# Fitting a helical minibinder to an Acinetobacter hydrolase

How can a helical protein cover a surface that mixes oily side chains, acidic groups and exposed backbone? Burying nonpolar atoms generally pays, but a polar group stripped of water needs a new partner. That is the problem posed by this site on ADP-ribosyl-(dinitrogen reductase) hydrolase from Acinetobacter.

Target sequence, possibly one domain of the protein: MTCDEPDLEFHFSTQILQKLDEKHGVTIEEVYEAFDNSDGRTLIDTREKHKSNPPTEWFISQTRKGRSLKICYVFDPDTNTIFVKTAYEPNQEEVRIFNKYA

Starting minibinder, 91 residues: SEEREERRRELILFMKGILNYNEHVGLTPRQAIRAIRYILKMAEDNADTRRARRELEAILRAVENGEGDFGDNVRAFMAVIERLIRIVKAQ

Structure prediction before any mutation:
């Protein structure tokens, strides 16, 4: 018999929550809004490609109020968890890279 | 309802996550089975989703039983996910 699969969960470590609030001024709700508004395309963070499995992915999206955010995360399908690594307003170069390659 | 809308958004997010994971890493048979089961749990059964759900059930059985080429089964699974995302978004 199949067991129920766990619901999709977002994970924010204590350190990440503090960084989002204090360094970037980004709320958890803004992160959820950015995920919800995304078309699903991501890029792999090549600096960490060989350091983690699954790899860190990132995308740029907008909050409900139109604030642009870059979100970096790891998705683990074995635990059905999105581990948020950071979120902040991207610079113009990051926007150009995302638009060109994603 | 708000619960129904949140469930739809979670389902879309999950399916996009599986597409990205397969593209960048590649699903194992166990991961494919778990992903299909989750989608079948979350996706409402209605006139718009019924065919996609039946296709997922067939793929699930094939992977569970080791039938056919796994690569072909994953490609079929990804194609169904892409269609199902569009269907669920339109509702």
């Amino acid at each position: 018999m199949t067991c129920d699969e766990p619901d999709l969960e977002f994970h924010f470590s204590t350190q990440i929550l503090q960084k989002l609030d204090e360094k970037h001024g980004v709320t958890i709700e803004e992160v959820y809004e950015a995920f919800d508004n995304s078309d699903g395309r991501t890029l792999i963070d090549t600096r960490e490609k060989h350091k983690s499995n699954p790899p860190t992915e990132w995308f740029i999206s907008q909050t409900r109020k139109g604030r642009s955010l870059k979100i970096c995360y790891v998705f683990d399908p074995d635990t059905n968890t999105i581990f948020v690594k950071t979120a902040y307003e991207p610079n113009q170069e990051e926007v150009r890279i995302f638009n060109k390659y994603a | 309802s708000e619960e129904r809308e949140e469930r739809r958004r979670e389902l879309i997010l999950f399916m996009k996550g599986i597409l990205n994971y397969n593209e960048h890493v590649g699903l194992t048979p166990r991961q494919a089975i778990r992903a299909i089961r989750y989608i079948l749990k979350m996706a409402e059964d209605n006139a718009d989703t019924r065919r996609a759900r039946r296709e997922l059930e067939a793929i699930l059985r094939a992977v569970e039983n080791g039938e056919g080429d796994f690569g072909d089964n994953v490609r079929a699974f990804m194609a169904v996910i892409e269609r199902l995302i569009r269907i669920v978004k339109a509702q």

Every structure here, and every gain, loss or lack of change, is estimated by computation rather than measured.

Binder helix 1 runs across the target, with L13, F14 and I18 against nonpolar side chains and Y21 and V25 against loop prolines. Helix 2 offers Q31, R34, Y38 and K41 to the target's acidic loops. Each mutant is made from, and compared with, the running best, initially the starting design.

## N20I

What happens when an asparagine in helix 1 becomes a branched hydrocarbon?

Prediction: The modelled interface deteriorates sharply. N20 hydrogen-bonds to the backbone of target G40, whereas isoleucine rests against target E57. It can satisfy neither backbone nor carboxylate, which probably makes it a poor occupant of this polar spot. N20 stays.

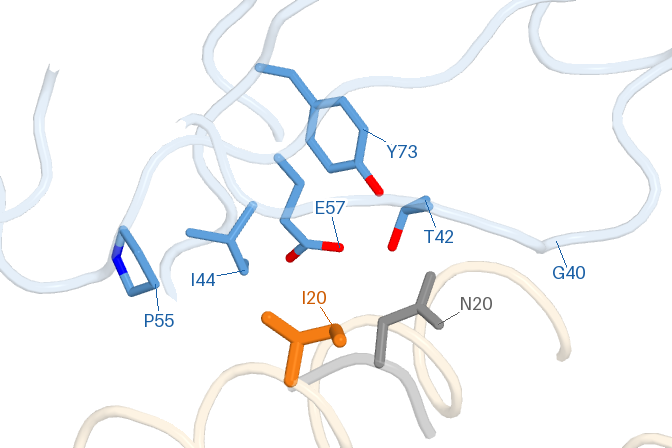
N20I is shown with the old side chain in gray, the new one in orange, and target residues including G40, T42 and E57 in blue. Only one of the repeated predictions is pictured each time, with dashes for its possible hydrogen bonds; the text counts only contacts that most of the models share.

## R37L

Can leucine replace this arginine in helix 2?

Prediction: R37L is computed to be strongly unfavorable, and R37 is retained. The arginine only grazes target T2 and E5, yet the mutant cannot be placed reliably on the target. Such slight contacts do not explain so large an effect.

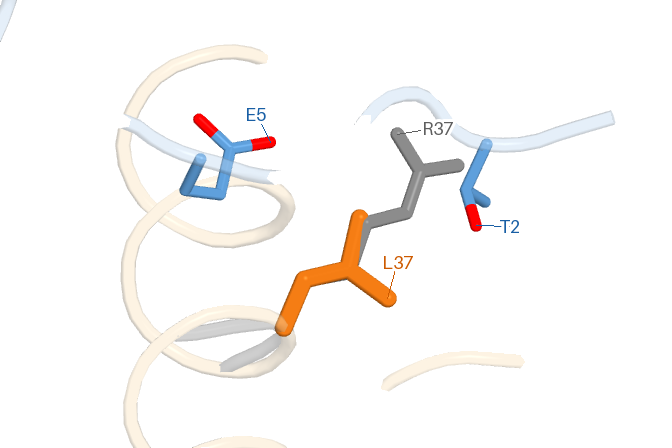
R37L is overlaid on the earlier design's pose, beside target T2 and E5.

## Q31R

How does a positive charge fare in place of this helix 2 glutamine?

Prediction: The modelled interface deteriorates greatly. Q31 lies against target P77 and D78 and hydrogen-bonds to the latter; with arginine, no dependable binding arrangement emerges. Although arginine could in principle pair with the aspartate, it may be too long for this loop. Q31 stays.

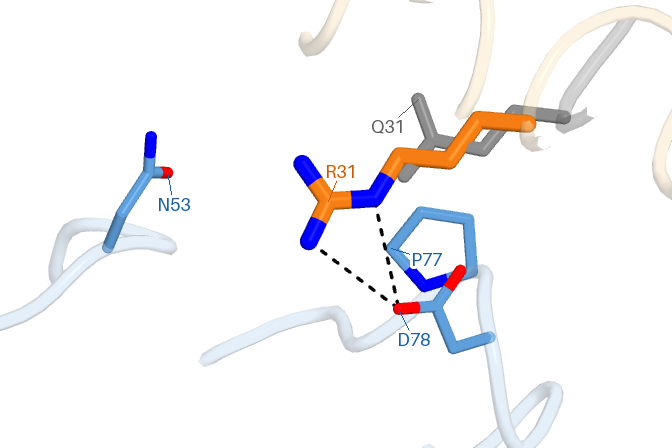
Q31R appears with target N53, P77 and D78.

## N20H

Does a polar ring suit position 20?

Prediction: This substitution is computed to be highly unfavorable, so asparagine remains. Histidine touches target T42 but gives up the hydrogen bond to the target's G40 backbone, and binder L13 loses contact with target I82. Taken with N20I, this suggests that the position needs a compact amide, and that polarity alone is insufficient.

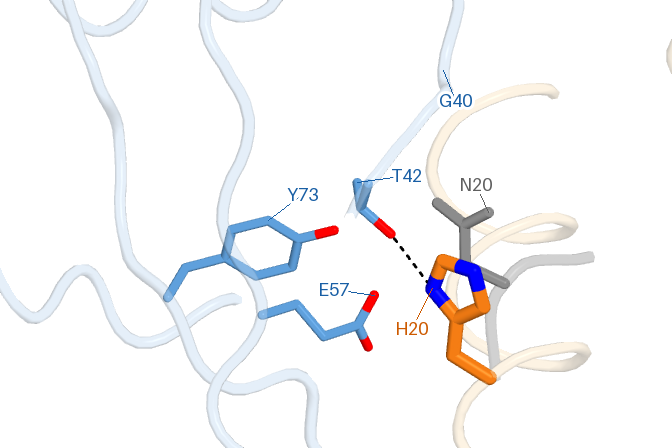
N20H is drawn among target G40, T42, E57 and Y73.

## K16H

What follows from exchanging a helix 1 lysine for histidine?

Prediction: The modelled interface improves, and K16H enters the running best. Lysine hydrogen-bonds to the backbone of target S38 and lies along D39 and G40. Histidine bonds to the target's D39 backbone instead and contacts G40 and R41. A shorter, mostly neutral side chain may sit more comfortably near that arginine. Elsewhere, binder V25 meets target N53, while binder K89 reaches target D39 but also approaches the like charge of R41.

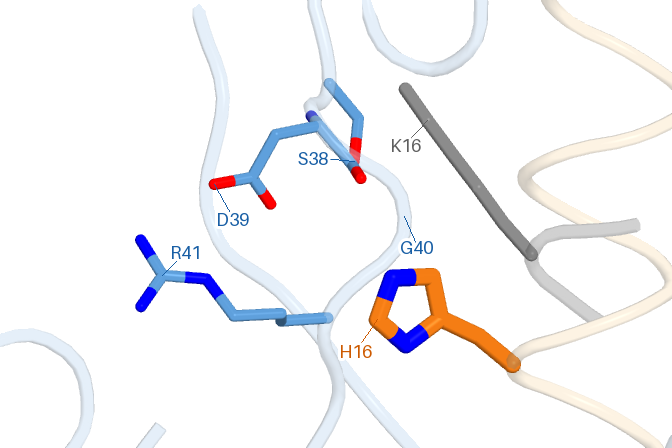
K16H is shown beside target S38, D39, G40 and R41.

## V25H

What does a larger, more polar side chain do at position 25 of helix 1?

Prediction: V25H is computed to be very unfavorable and is discarded. Valine touches target N53, while histidine spreads over N53, P54 and P55. Binder K89 also leaves the vicinity of target R41, so the contacts offer no obvious cause. Possibly the polar ring sheds water against the prolines without gaining a hydrogen bond.

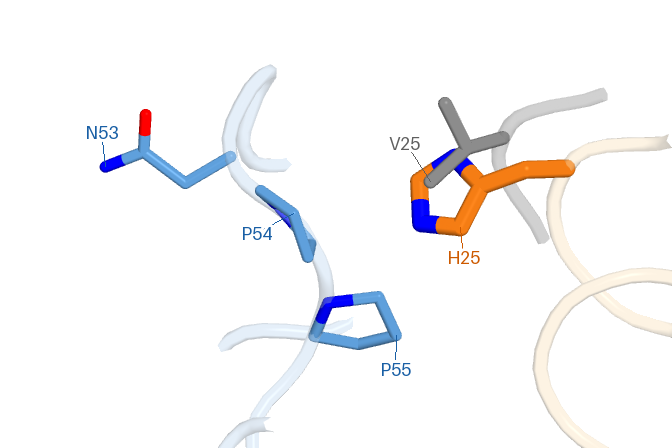
V25H appears with target N53, P54 and P55.

## L13R

Can arginine stand in for this helix 1 leucine?

Prediction: The modelled interface deteriorates, and L13 is kept. In the running best, leucine nestles among target L8, F10, F35 and I82. Of these, arginine keeps only F35, bonding to its backbone and also touching G40. The salt bridges from binder R9 to target D36 and binder R34 to target E5 disappear, as does binder Y38's hydrogen bond to the target's L8 backbone. A charged group seems ill suited to this hydrophobic cluster.

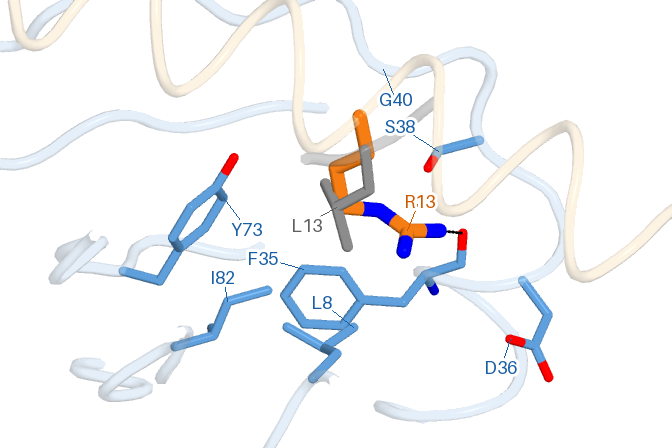
L13R is shown with target residues including L8, F35, G40 and I82.

## V25A

What if position 25 is trimmed to a methyl group?

Prediction: The change is computed to be unfavorable. Valine's contact with target N53 is lost, and alanine finds no lasting replacement. Alongside V25H, this suggests that a medium-sized nonpolar side chain best fits this target loop. V25 stays.

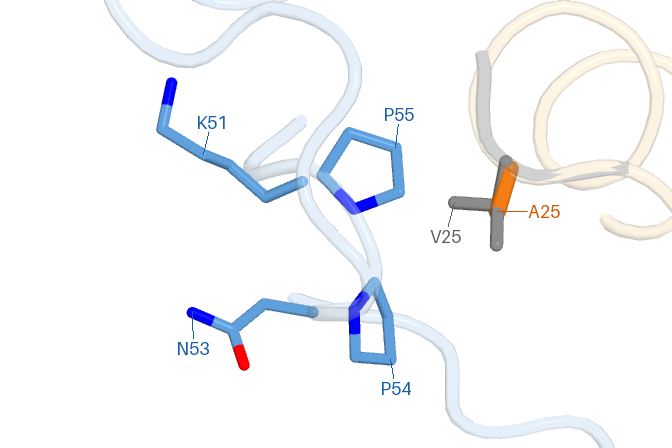
V25A is drawn with target K51, N53, P54 and P55.

## H16D

How does a negative charge fare at position 16?

Prediction: The modelled interface is essentially unchanged, and the running best keeps H16. Aspartate retains contact with target G40 but loses R41 and the D39 backbone bond. Binder N20 switches its hydrogen bond from target E57 to the G40 backbone, and binder H24 gains one to target T42, perhaps compensating. Since histidine and aspartate fare alike, the earlier gain may owe more to removing lysine than to adding a ring.

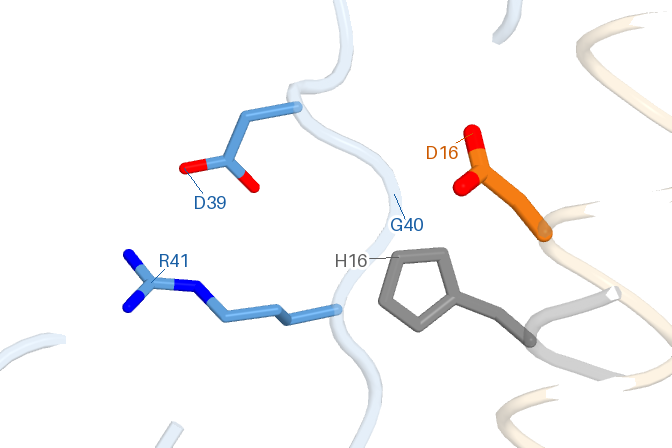
H16D appears beside target D39, G40 and R41.

## L13Y

Does an aromatic side chain suit position 13?

Prediction: L13Y is computed to be strongly unfavorable. Tyrosine contacts target F35 and hydrogen-bonds to its backbone, but abandons L8, F10 and I82. Arginine makes much the same trade, suggesting that long side chains with polar tips cannot reproduce leucine's fit. Leucine remains.

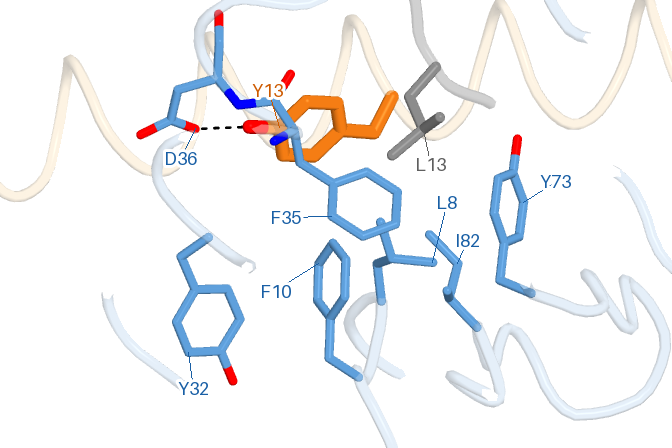
L13Y is shown among target residues including L8, F10, F35 and I82.

## Y21L

What happens when this helix 1 tyrosine becomes aliphatic?

Prediction: The modelled interface deteriorates severely, so Y21 stays. Tyrosine lies against target P54 and P77, whereas the leucine mutant has no trustworthy placement. Proline rings often stack well on aromatic faces, and leucine's hydrophobicity may be no substitute for tyrosine's broad, flat surface.

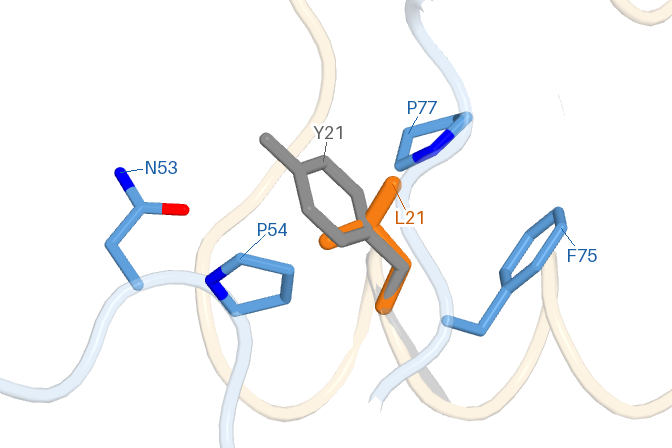
Y21L is superimposed on the earlier design's pose, with target N53, P54, F75 and P77.

## E10T

What is the effect of threonine in place of a helix 1 glutamate?

Prediction: E10T is computed to be favorable and joins K16H in the running best. Both side chains touch target L8. Threonine may suit that leucine better, and it removes a negative charge facing an acidic stretch of the target. Farther along, binder N20 trades target E57 for a G40 backbone bond and contact with T42, binder V25 moves from target N53 to P55, and binder K89 loses a hydrogen bond to the target's D39 backbone. The benefit may therefore not be wholly local.

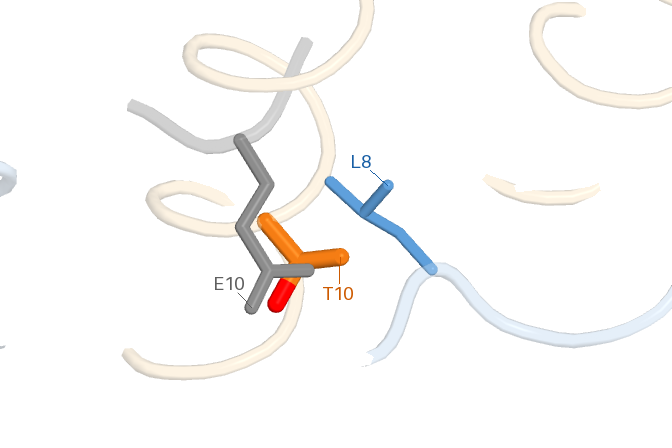
E10T is drawn next to target L8.

## Q31A

How does the design respond to a small side chain at position 31?

Prediction: The modelled interface deteriorates by a wide margin. Glutamine's hydrogen bond to target D78 vanishes, and alanine scarcely reaches that residue. Binder L13 also loses target F10, and binder N20 returns to target E57. With both arginine and alanine disfavored, glutamine appears to combine suitable reach with hydrogen bonding, and it is kept.

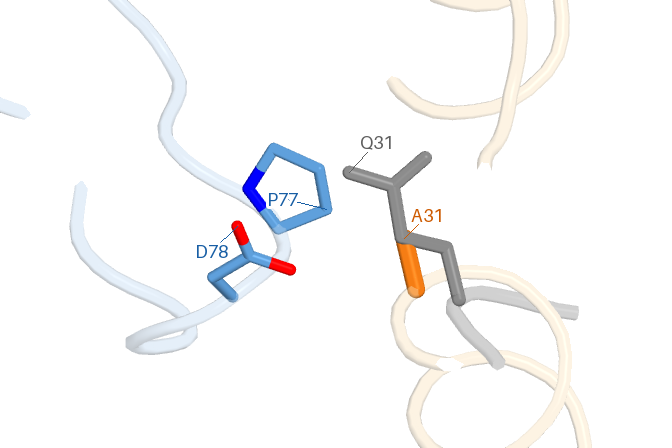
Q31A appears with target P77 and D78.

## F77L

What does replacing a helix 4 phenylalanine with leucine do?

Prediction: The substitution is computed to be roughly neutral and is not carried forward. Neither side chain maintains contact with the target, and leucine presumably preserves enough nonpolar bulk for the binder's own fold.

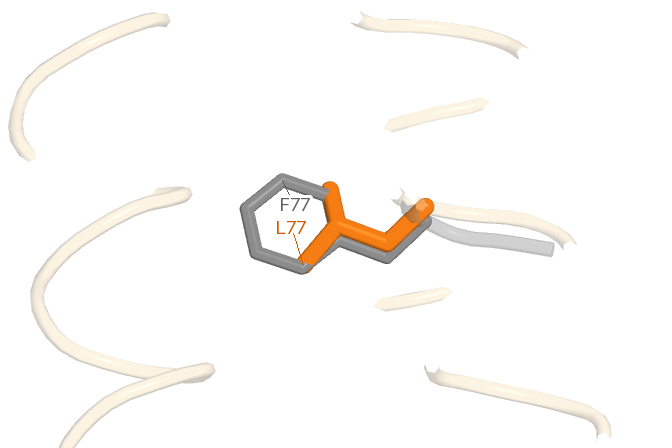
F77L is shown with no target residue near enough to draw.

## G17L

What happens when a glycine in helix 1 acquires a leucine side chain?

Prediction: The modelled interface improves, and G17L is added to the running best. Glycine merely brushes target F75, while leucine reaches L8, Y73, F75 and I82. It probably fills a vacant hydrophobic space over the target's strands. Leucine also favors helix formation more than glycine does, which may contribute.

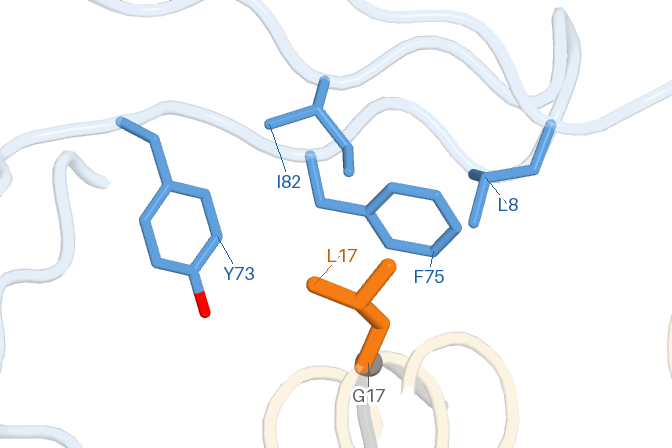
G17L is drawn among target L8, Y73, F75 and I82.

## Y21H

Can a different aromatic ring serve at position 21?

Prediction: Y21H is computed to be highly unfavorable. Tyrosine now covers target P54, F75 and P77, but histidine holds no persistent contact. The binder shifts, separating its L13 from target F35 and breaking the salt bridge between its R34 and target E5. Together with Y21L, this points to a need for a large aromatic face, and Y21 remains.

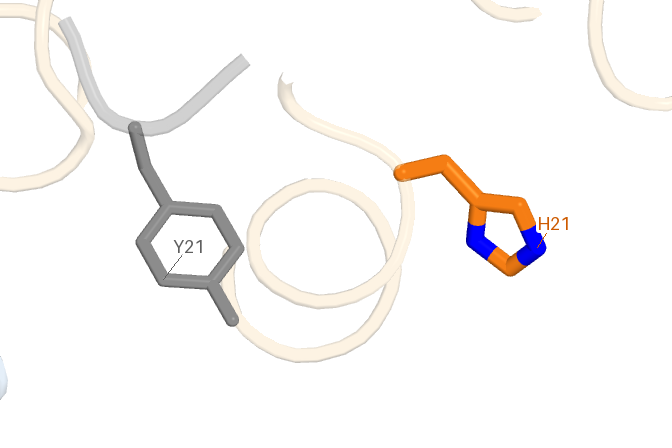
Y21H is shown with the old binder laid onto the new pose and no target residue close enough to draw.

## H24R

How does arginine compare with histidine at position 24 of helix 1?

Prediction: The modelled interface holds about level, so H24 stays. Histidine contacts target I44 and hydrogen-bonds to E57. Arginine keeps I44, forms a salt bridge with E57, and bonds to both the side chain and backbone of target T42, while binder V25 slides from target P55 to P54. The cost of desolvating and ordering a flexible arginine may cancel the added bonds.

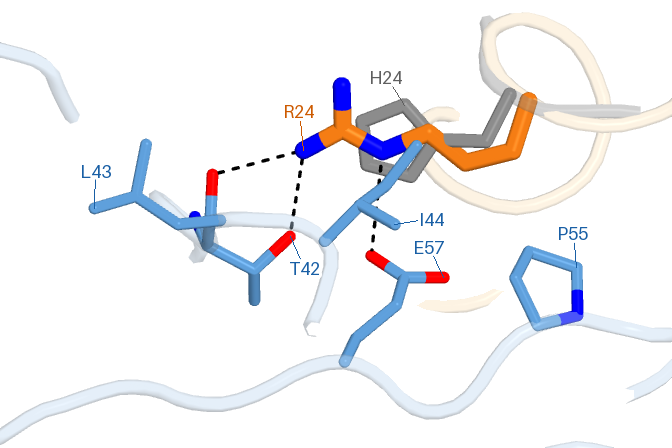
H24R appears with target T42, L43, I44, P55 and E57.

## E10T+K16H+G17L

The best design overall carries E10T+K16H+G17L. Its modelled interface is greatly improved over the start and is predicted with confidence.

Final sequence: SEEREERRRTLILFMHLILNYNEHVGLTPRQAIRAIRYILKMAEDNADTRRARRELEAILRAVENGEGDFGDNVRAFMAVIERLIRIVKAQ

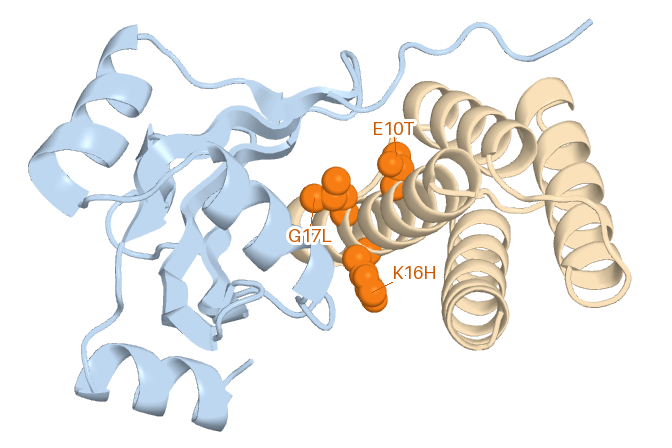
The whole final complex is shown with the target in pale blue, the binder in pale orange and the side chains of E10T+K16H+G17L as orange spheres.

## What this target wants

The predictions favor a closely fitted hydrophobic center on binder helix 1. Leucine at 13 meets target L8, F10 and F35, leucine at 17 meets target L8, Y73, F75 and I82, and tyrosine at 21 spans target P54, F75 and P77. Binder F14 and I18 extend this surface, though neither is varied here, and valine at 25 suits the target's proline loop.

Around that center, they favor modestly sized polar groups: threonine at 10, histidine or aspartate over lysine at 16, asparagine at 20 near target G40, and glutamine at 31 for target D78. Position 24 accepts histidine or arginine opposite target E57. Binder R9, R34 and K41, also unvaried, form modelled salt bridges with target D36, E5 and D7, respectively.

The predictions argue against long, polar-tipped residues at 13, smaller side chains at 21, alanine or histidine at 25, and replacing the amides at 20 and 31. They also favor keeping R37 despite its slight contact. Above all, they discourage trading well-fitted nonpolar packing for an extra hydrogen bond.